The target is a DUF427 domain-containing protein from Ferroplasma sp.

Target sequence: MVHKIDYEKNGHHITVSPLKGRIKITLDGNTLAESTHALELKEDGYEKVYYIPLKDVKAEVIRSGTRTVCHYKGKASYYSMKLNDRIVKDAIWQYSDPSPEFTVLKDYVSFYTKNIDHVEISEE

Starting minibinder: NEELEAFLELILSAAREIQEEGEGIVPAKYKANEDSPGGAFVARFNEDGSFTVLIYYDAEYFDFPDYDEEEADIVEAKSLEALIAIVRKAIESQ

Co-folded model of the target and the binder:
């Protein structure tokens, strides 16, 4: 599977590439995800976003009825996460129906930064 | 406009899914370009089978999951066809 994308259309650039090392994402002292197989997505006009294999998500997740659409990357589904004694609604998204150029993202998820305390990147 | 039509097909697909599931929302943003000022919206499925559409003409103030319903124009759509017509109109005109 190709894990590197360099997409451009009408001056709008999106790149996806493997993130070297180990990424660990936490909230309230809980590890939400930890992986050595993350992707880094950079898109013009936005802060970079980390994509984690779904299998490496440690948080307990619940399917959401939220769907979003990006006309470059496709259609995304959302998950809420159950953290201690509360639910963090729509905290996680997955491009479950990605555009053809972004099919690598299908098995990956990402987290809204407002719903995480810390992103740690270290050497393996 | 090929990009607009592809976007609307994705909106239609997402809206159909939440209609079949009986609940959900479809927040989306269409970036401004030479043919469109862009915009943002949230389509919400209602228990009566209709959709409530929140429309934001300045997408800069739309930051899902943080958005303010008081900042939106609100329109009701009784069908998927009506929803798509509303969304198309919102992002083609300002």
């Amino acid at each position: 599977m190709v894990h590197k994308i360099d997409y451009e259309k009408n001056g709008h650039h999106i790149t996806v590439s493997p993130l070297k090392g180990r990424i660990k994402i936490t909230l309230d002292g809980n590890t939400l995800a930890e992986s050595t197989h993350a992707l880094e997505l950079k898109e013009d006009g936005y802060e970079k976003v980390y994509y984690i294999p779904l299998k490496d998500v440690k948080a307990e997740v619940i399917r959401s009825g939220t769907r979003t659409v990006c006309h470059y990357k496709g259609k995304a589904s959302y998950y809420s996460m159950k953290l201690n004694d509360r639910i963090v609604k729509d905290a996680i998204w997955q491009y479950s129906d990605p555009s053809p150029e972004f099919t690598v993202l299908k098995d990956y998820v990402s987290f809204y930064t407002k719903n995480i305390d810390h992103v740690e990147i270290s050497e393996e | 406009n090929e990009e607009l039509e592809a976007f609307l097909e994705l909106i239609l697909s997402a809206a159909r899914e939440i209609q079949e599931e009986g609940e959900g929302i479809v927040p989306a943003k269409y970036k401004a370009n030479e043919d469109s000022p862009g915009g943002a919206f949230v389509a919400r499925f209602n228990e009566d089978g209709s959709f409530t559409v929140l429309i934001y003409y300045d997408a800069e103030y739309f930051d899902f999951p943080d958005y303010d319903e008081e900042e939106a124009d609100i329109v009701e759509a009784k069908s998927l066809e009506a929803l798509i017509a509303i969304v198309r109109k919102a992002i083609e005109s300002q």

Nothing here is measured in a lab: the structures and the effect of every swap are computed predictions.

Q: What does P to F at position 65 of the binder do?

A: The design ranks higher. In this loop, P65 touches only the target's Y112, while F65 also reaches Y78 and D90. A broad aromatic ring probably suits this tyrosine-lined patch, enough to offset a lost salt bridge between binder D66 and target K114. This design becomes the reference, the best so far, on which further swaps are made.

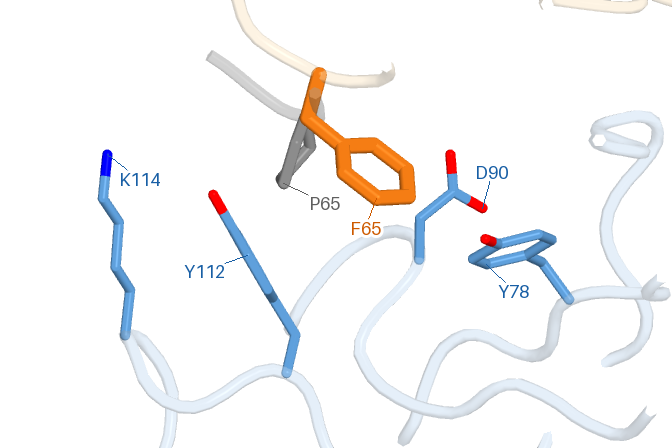
P to F at position 65 beside target Y78, D90, Y112 and K114, with the old side chain gray, the new one orange and target residues blue. Throughout, dashed lines are the polar contacts of just the one model drawn; only those that persist from model to model count as bonds in the text.

Q: How do E to K at position 3 and L to Q at position 10 fare together?

A: Computed binding goes down. Both sit in the binder's first helix. E3 forms a salt bridge with target K9, whereas K3 puts a like charge beside it. Q10 keeps the leucine's packing on target V69 and G74 and adds a hydrogen bond to the D97 backbone, but brings a polar group to a greasy contact. Either swap could be responsible, and neither is kept.

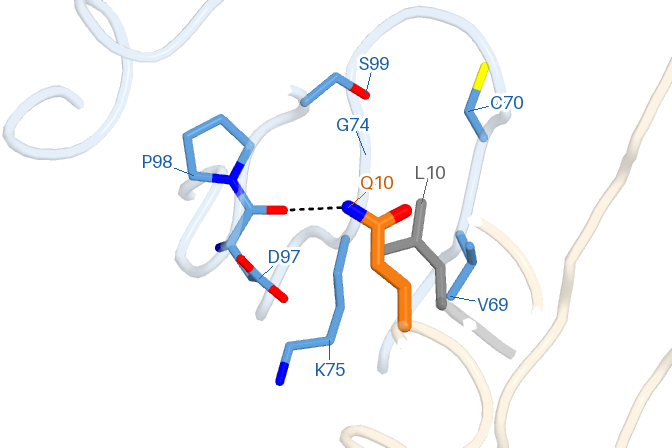
L to Q at position 10, near target V69, G74, K75 and D97.

Q: What about F to L at position 7?

A: This is predicted to destabilize the complex. From the first helix, F7 lies against target V69 and H71. The smaller leucine only grazes V69, and binder I11 loses its hold on that valine too. Being hydrophobic seems insufficient without the ring's reach, so F7 stays.

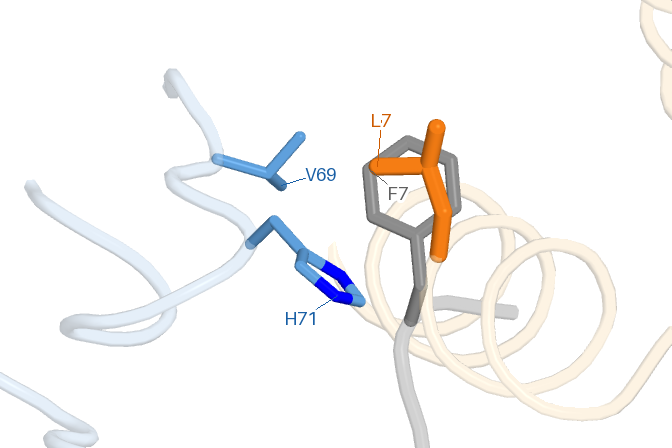
F to L at position 7, with target V69 and H71.

Q: And F to N at position 7?

A: It ranks below the reference. Asparagine leaves target V69 and makes only glancing contact with H71. A short, polar side chain is probably a poor cover for the surface that the ring occupies.

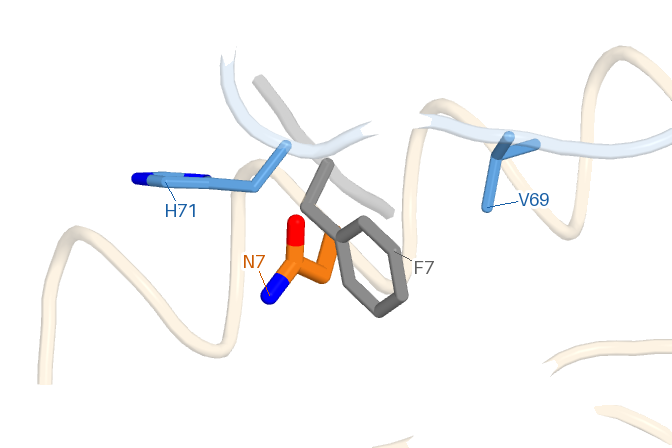
F to N at position 7, with target V69 and H71.

Q: What happens with I to L at position 25?

A: Computed binding drops. This residue sits in the binder's first strand, hydrogen bonding backbone to backbone with target G65 and R67 and resting on T66. Leucine keeps all of this, so the contacts do not explain the result. One possibility is that isoleucine, which branches close to the backbone, favors the strand shape more.

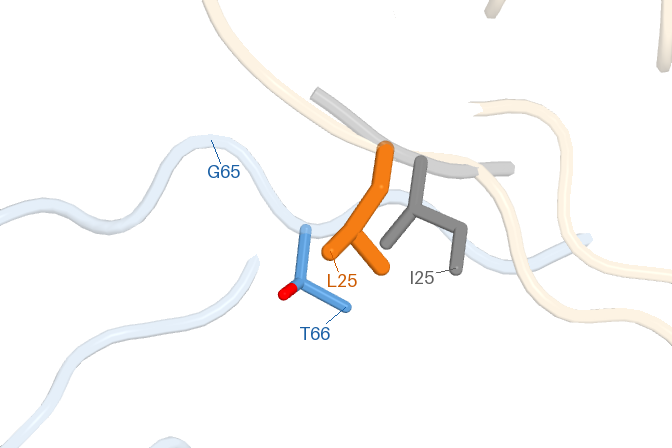
I to L at position 25, next to target G65 and T66.

Q: How does F to K at position 7 compare?

A: The design ranks lower. Lysine still meets target V69, presumably through its hydrocarbon stem, but the contact with H71 is gone. Leucine, asparagine and lysine all fail to span both residues, which suggests that the wide, flat ring is what counts.

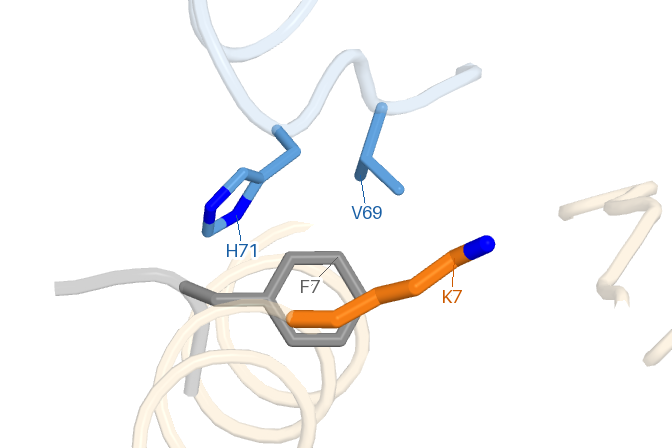
F to K at position 7, with target V69 and H71.

Q: What comes of G to F at position 24?

A: The swap is predicted to weaken the complex. G24, in the loop leading into the first strand, brushes target G65, and F24 merely brushes R67. Meanwhile binder I25 loses its backbone bond to G65 and its packing on T66, and binder V26 comes away from R67. Glycine's small size or flexibility may be what lets the strand settle against the target.

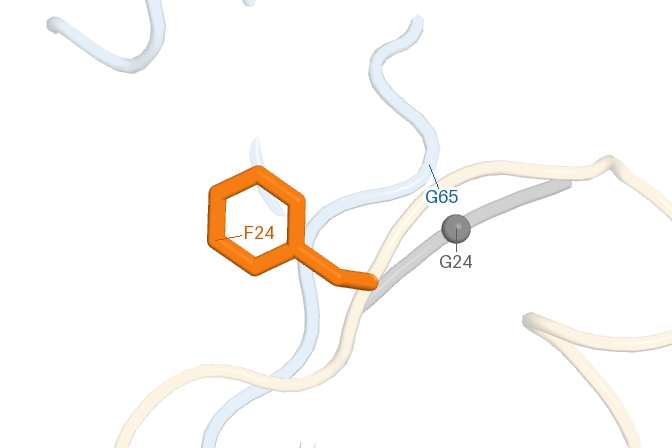
G to F at position 24, beside target G65.

Q: What if I to L at position 25 is combined with P to I at position 27?

A: The ranking stays about level. L25 keeps its backbone bonds but slips off target T66. Further along the strand, I27 retains proline's packing on target T68 and backbone bond with V69, and adds one with R67, using the amide hydrogen that proline lacks. Binder E3 and K31 gain hydrogen bonds to target H71 and H12, respectively, while binder V26 leaves R67.

Since L25 alone ranks lower, I27 seems to make up the difference. The reference is unchanged.

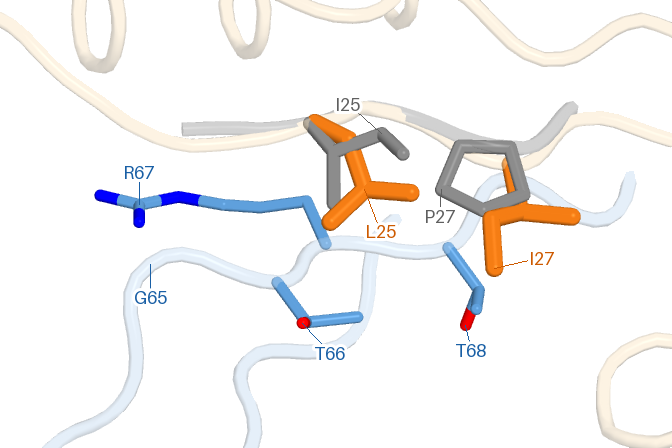
P to I at position 27 and I to L at position 25, along target G65, T66, R67 and T68.

Q: What does E to K at position 3 do on its own?

A: Computed binding falls. The salt bridge and packing with target K9 disappear, leaving K3 in faint contact with H71. An acid appears to be the better partner for that lysine. This swap could therefore account for the earlier paired result, which leaves the effect of Q10 open.

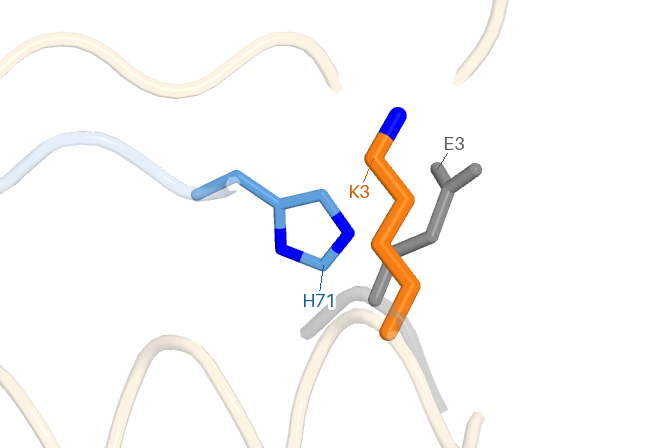
E to K at position 3 near target H71, with the old binder laid onto the new pose.

Q: How about I to S at position 25?

A: It ranks lower. The backbone bonds to target G65 and R67 survive, but little serine no longer packs on T66. New contacts from binder K31 to target H12 and from binder F65 to target W93 do not make up for the swap. As leucine also falls short while touching T66, isoleucine's particular shape probably matters.

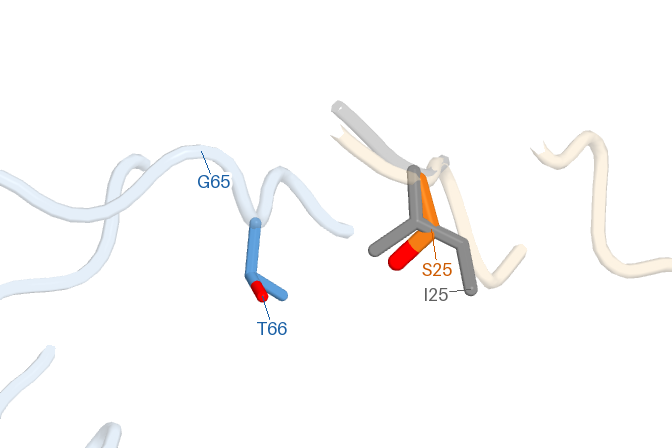
I to S at position 25, next to target G65 and T66.

Q: What is the effect of A to H at position 32?

A: Computed binding hardly moves. A32 sits in a loop with no lasting target contact, and H32 picks up a hydrogen bond to target N10 involving the backbone. Such a bond may be worth little where water can serve equally well. The swap is not carried forward.

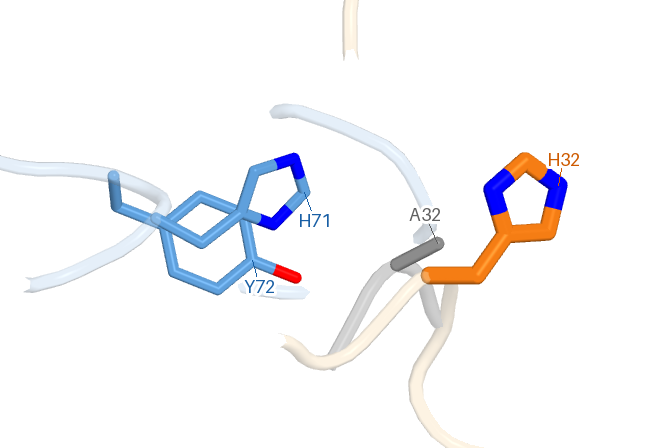
A to H at position 32, with target H71 and Y72.

Q: Where does L to I at position 10 land?

A: Below the reference. Isoleucine keeps the packing on target V69 and G74 and adds K75, and binder A28 now meets V69, so lost contacts are not the explanation. Leucine generally suits a helix better than isoleucine does, which may be the difference.

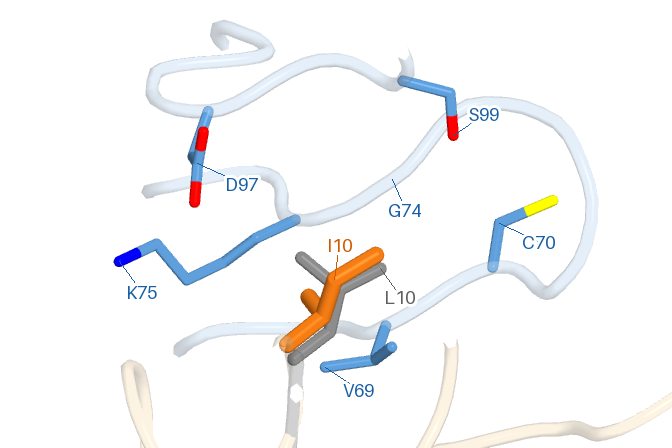
L to I at position 10, near target V69, G74 and K75.

Q: What follows from A to R at position 6?

A: The swap is predicted to stabilize the complex. A6, in the first helix, has no consistent contact with the target. Arginine is long enough to form a salt bridge with target E101, which apparently outweighs having the like charge of target K9 nearby. The reference now carries R6 as well as F65.

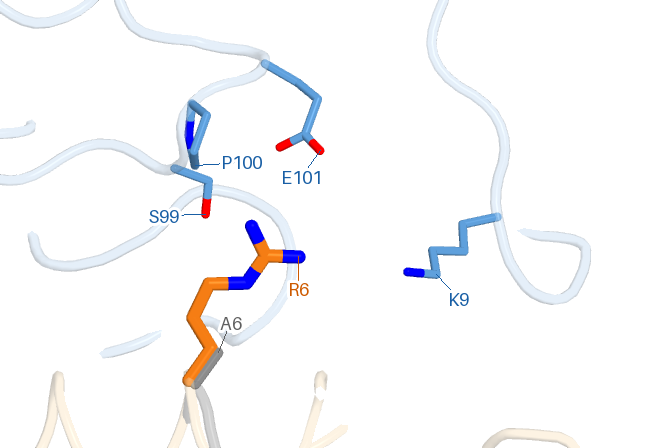
A to R at position 6, with target K9, S99, P100 and E101.

Q: How do R to E at position 6 and I to V at position 18 play out?

A: Computed binding goes down sharply. E6 gives up the bridge to target E101 and finds no steady partner, not even K9. Later in the helix, I18 leans on target R67, whereas the shorter V18 only skims R67 and G65. Both swaps remove an interaction, so the loss cannot be assigned to either, and both are dropped.

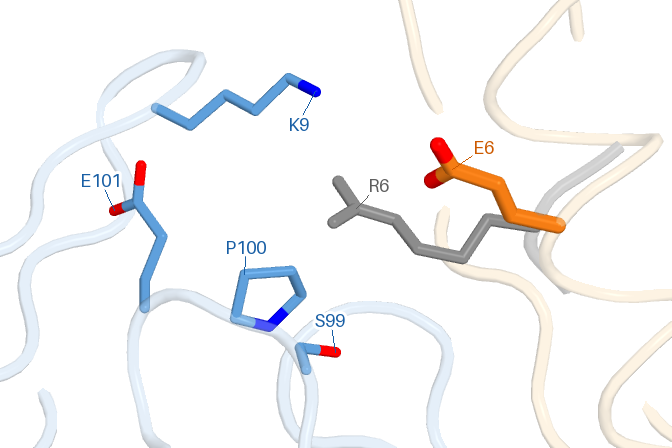
R to E at position 6, with target K9, S99, P100 and E101.

Q: What about Y to Q at position 30 with F to H at position 64?

A: The pair ranks far lower. Q30, in the strand, still touches target H71. H64, in a loop, still touches target T68 and adds a hydrogen bond to the V69 backbone. But the first helix loses contacts: binder E3 with target N10, binder R6 with target E101, and binder F7 with target H71. The large aromatics may help hold the binder in shape, though their separate roles are unresolved.

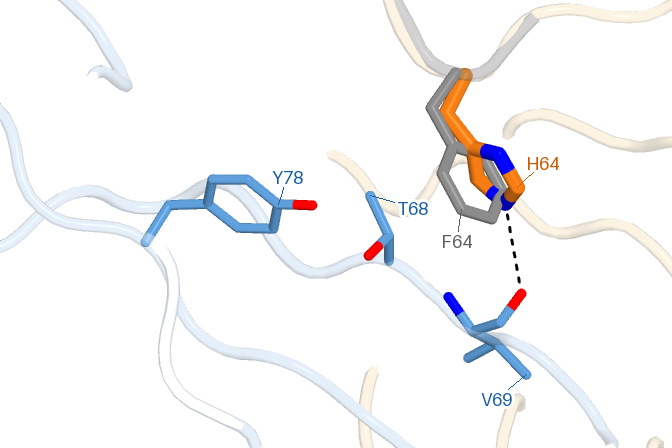
F to H at position 64, near target T68, V69 and Y78.

Q: What does I to L at position 25 do with R6 in place?

A: It is predicted to destabilize the complex again. The local contacts are unchanged, but the binder shifts on the target. Its F64 and F65 gain contacts with target Y78 and K114, respectively, while its E3 and R6 lose their salt bridges to target K9 and E101. Those losses may explain the result this time, and I25 remains.

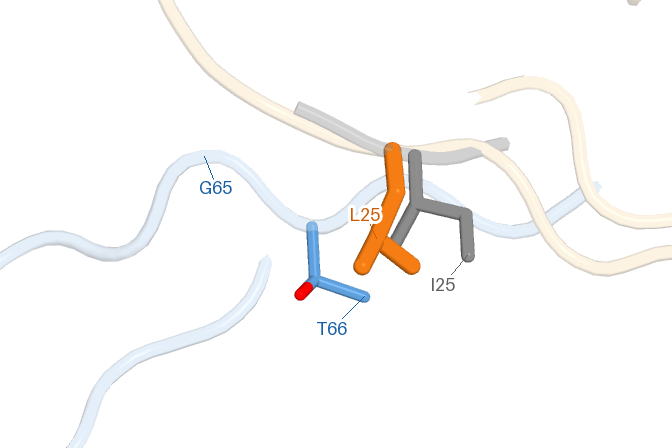
I to L at position 25, beside target G65 and T66.

Q: How do P to K at position 27 and K to Q at position 29 fare?

A: Computed binding goes up. Like I27 before it, K27 adds a backbone bond with target R67 while keeping the contacts with T68 and V69. Q29 preserves the backbone bonds with target V69 and H71 but drops lysine's hydrogen bond to Y46, which binder K31 takes over. Binder F65 gains target W93, while binder F7 and V26 lose target H71 and R67, respectively.

More complete strand pairing is a plausible cause, although neither swap is tested alone. Both join the reference.

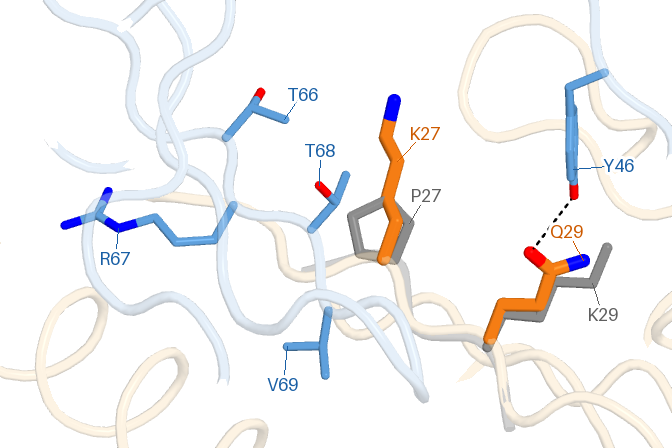
K to Q at position 29 and P to K at position 27, with target Y46 and T66 through V69.

Q: What happens with A to F at position 28 and Y to I at position 30?

A: The design ranks lower. F28 presses on target V69, which alanine hardly reaches, and I30 keeps tyrosine's contact with H71. Binder V26 gains target R67, and binder Y61 gains target G45 and Y46. However, binder I11 loses V69, binder Q29 loses its backbone bond with H71, and binder E3 loses its bond to target N10. Crowding by F28 or the missing Y30 ring could be unsettling the strand, and neither swap is kept.

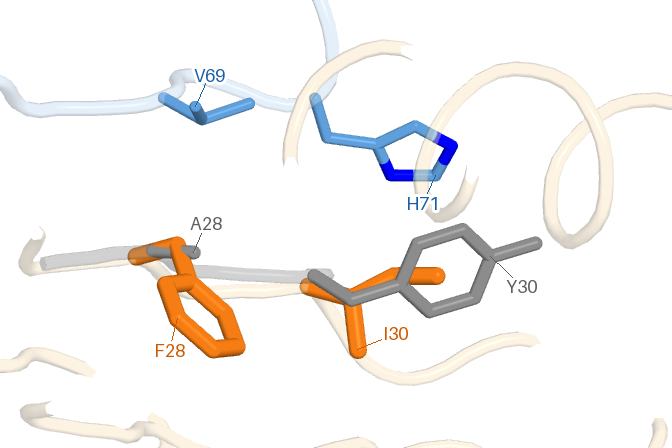
Y to I at position 30 and A to F at position 28, with target V69 and H71.

Q: And E to D at position 21?

A: Computed binding is essentially unchanged. At the end of the first helix, either acid forms salt bridges with target R63 and R67, and with D21 the binder's V26 regains contact with R67. The flexible arginines can probably adapt to the shorter side chain. The reference keeps E21.

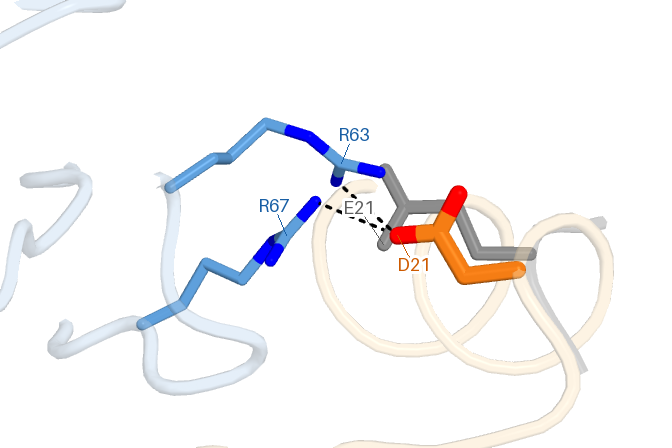
E to D at position 21, with target R63 and R67.

The best design overall carries R6, K27, Q29 and F65. It ranks far above the start, and its interface is predicted with confidence.

Final sequence: NEELERFLELILSAAREIQEEGEGIVKAQYKANEDSPGGAFVARFNEDGSFTVLIYYDAEYFDFFDYDEEEADIVEAKSLEALIAIVRKAIESQ

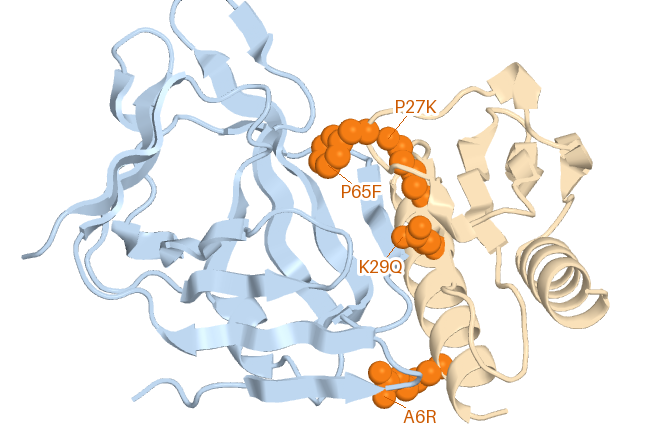
The whole final complex, with the target pale blue, the binder pale orange and the side chains that differ from the start as orange spheres.

So what does this target want? The predictions favor a binder strand that pairs with the target backbone at G65, R67, V69 and H71, through binder positions 25, 27 and 29. That means isoleucine at 25, glycine just before it and, probably, no proline at 27.

Alongside the strand, they favor hydrophobic cover for target V69 from binder F7, L10 and I11. Aromatics suit the flanks: binder Y30 on target H71, binder F64 on target T68, and binder F65 against target Y78, W93 and Y112.

Acids on the helix should face the target's positive charges: binder E3 for K9, binder E17 for R67 and K75, and either acid at binder position 21 for R63 and R67. Arginine is favored over alanine at position 6, although its bridge to target E101 is not among the final model's contacts.

The predictions argue against a positive charge at position 3, giving up the ring at 7, and bulk at 24. Even mild exchanges between leucine and isoleucine at 10 or 25 rank lower, so keeping or adding contacts does not by itself ensure better computed binding.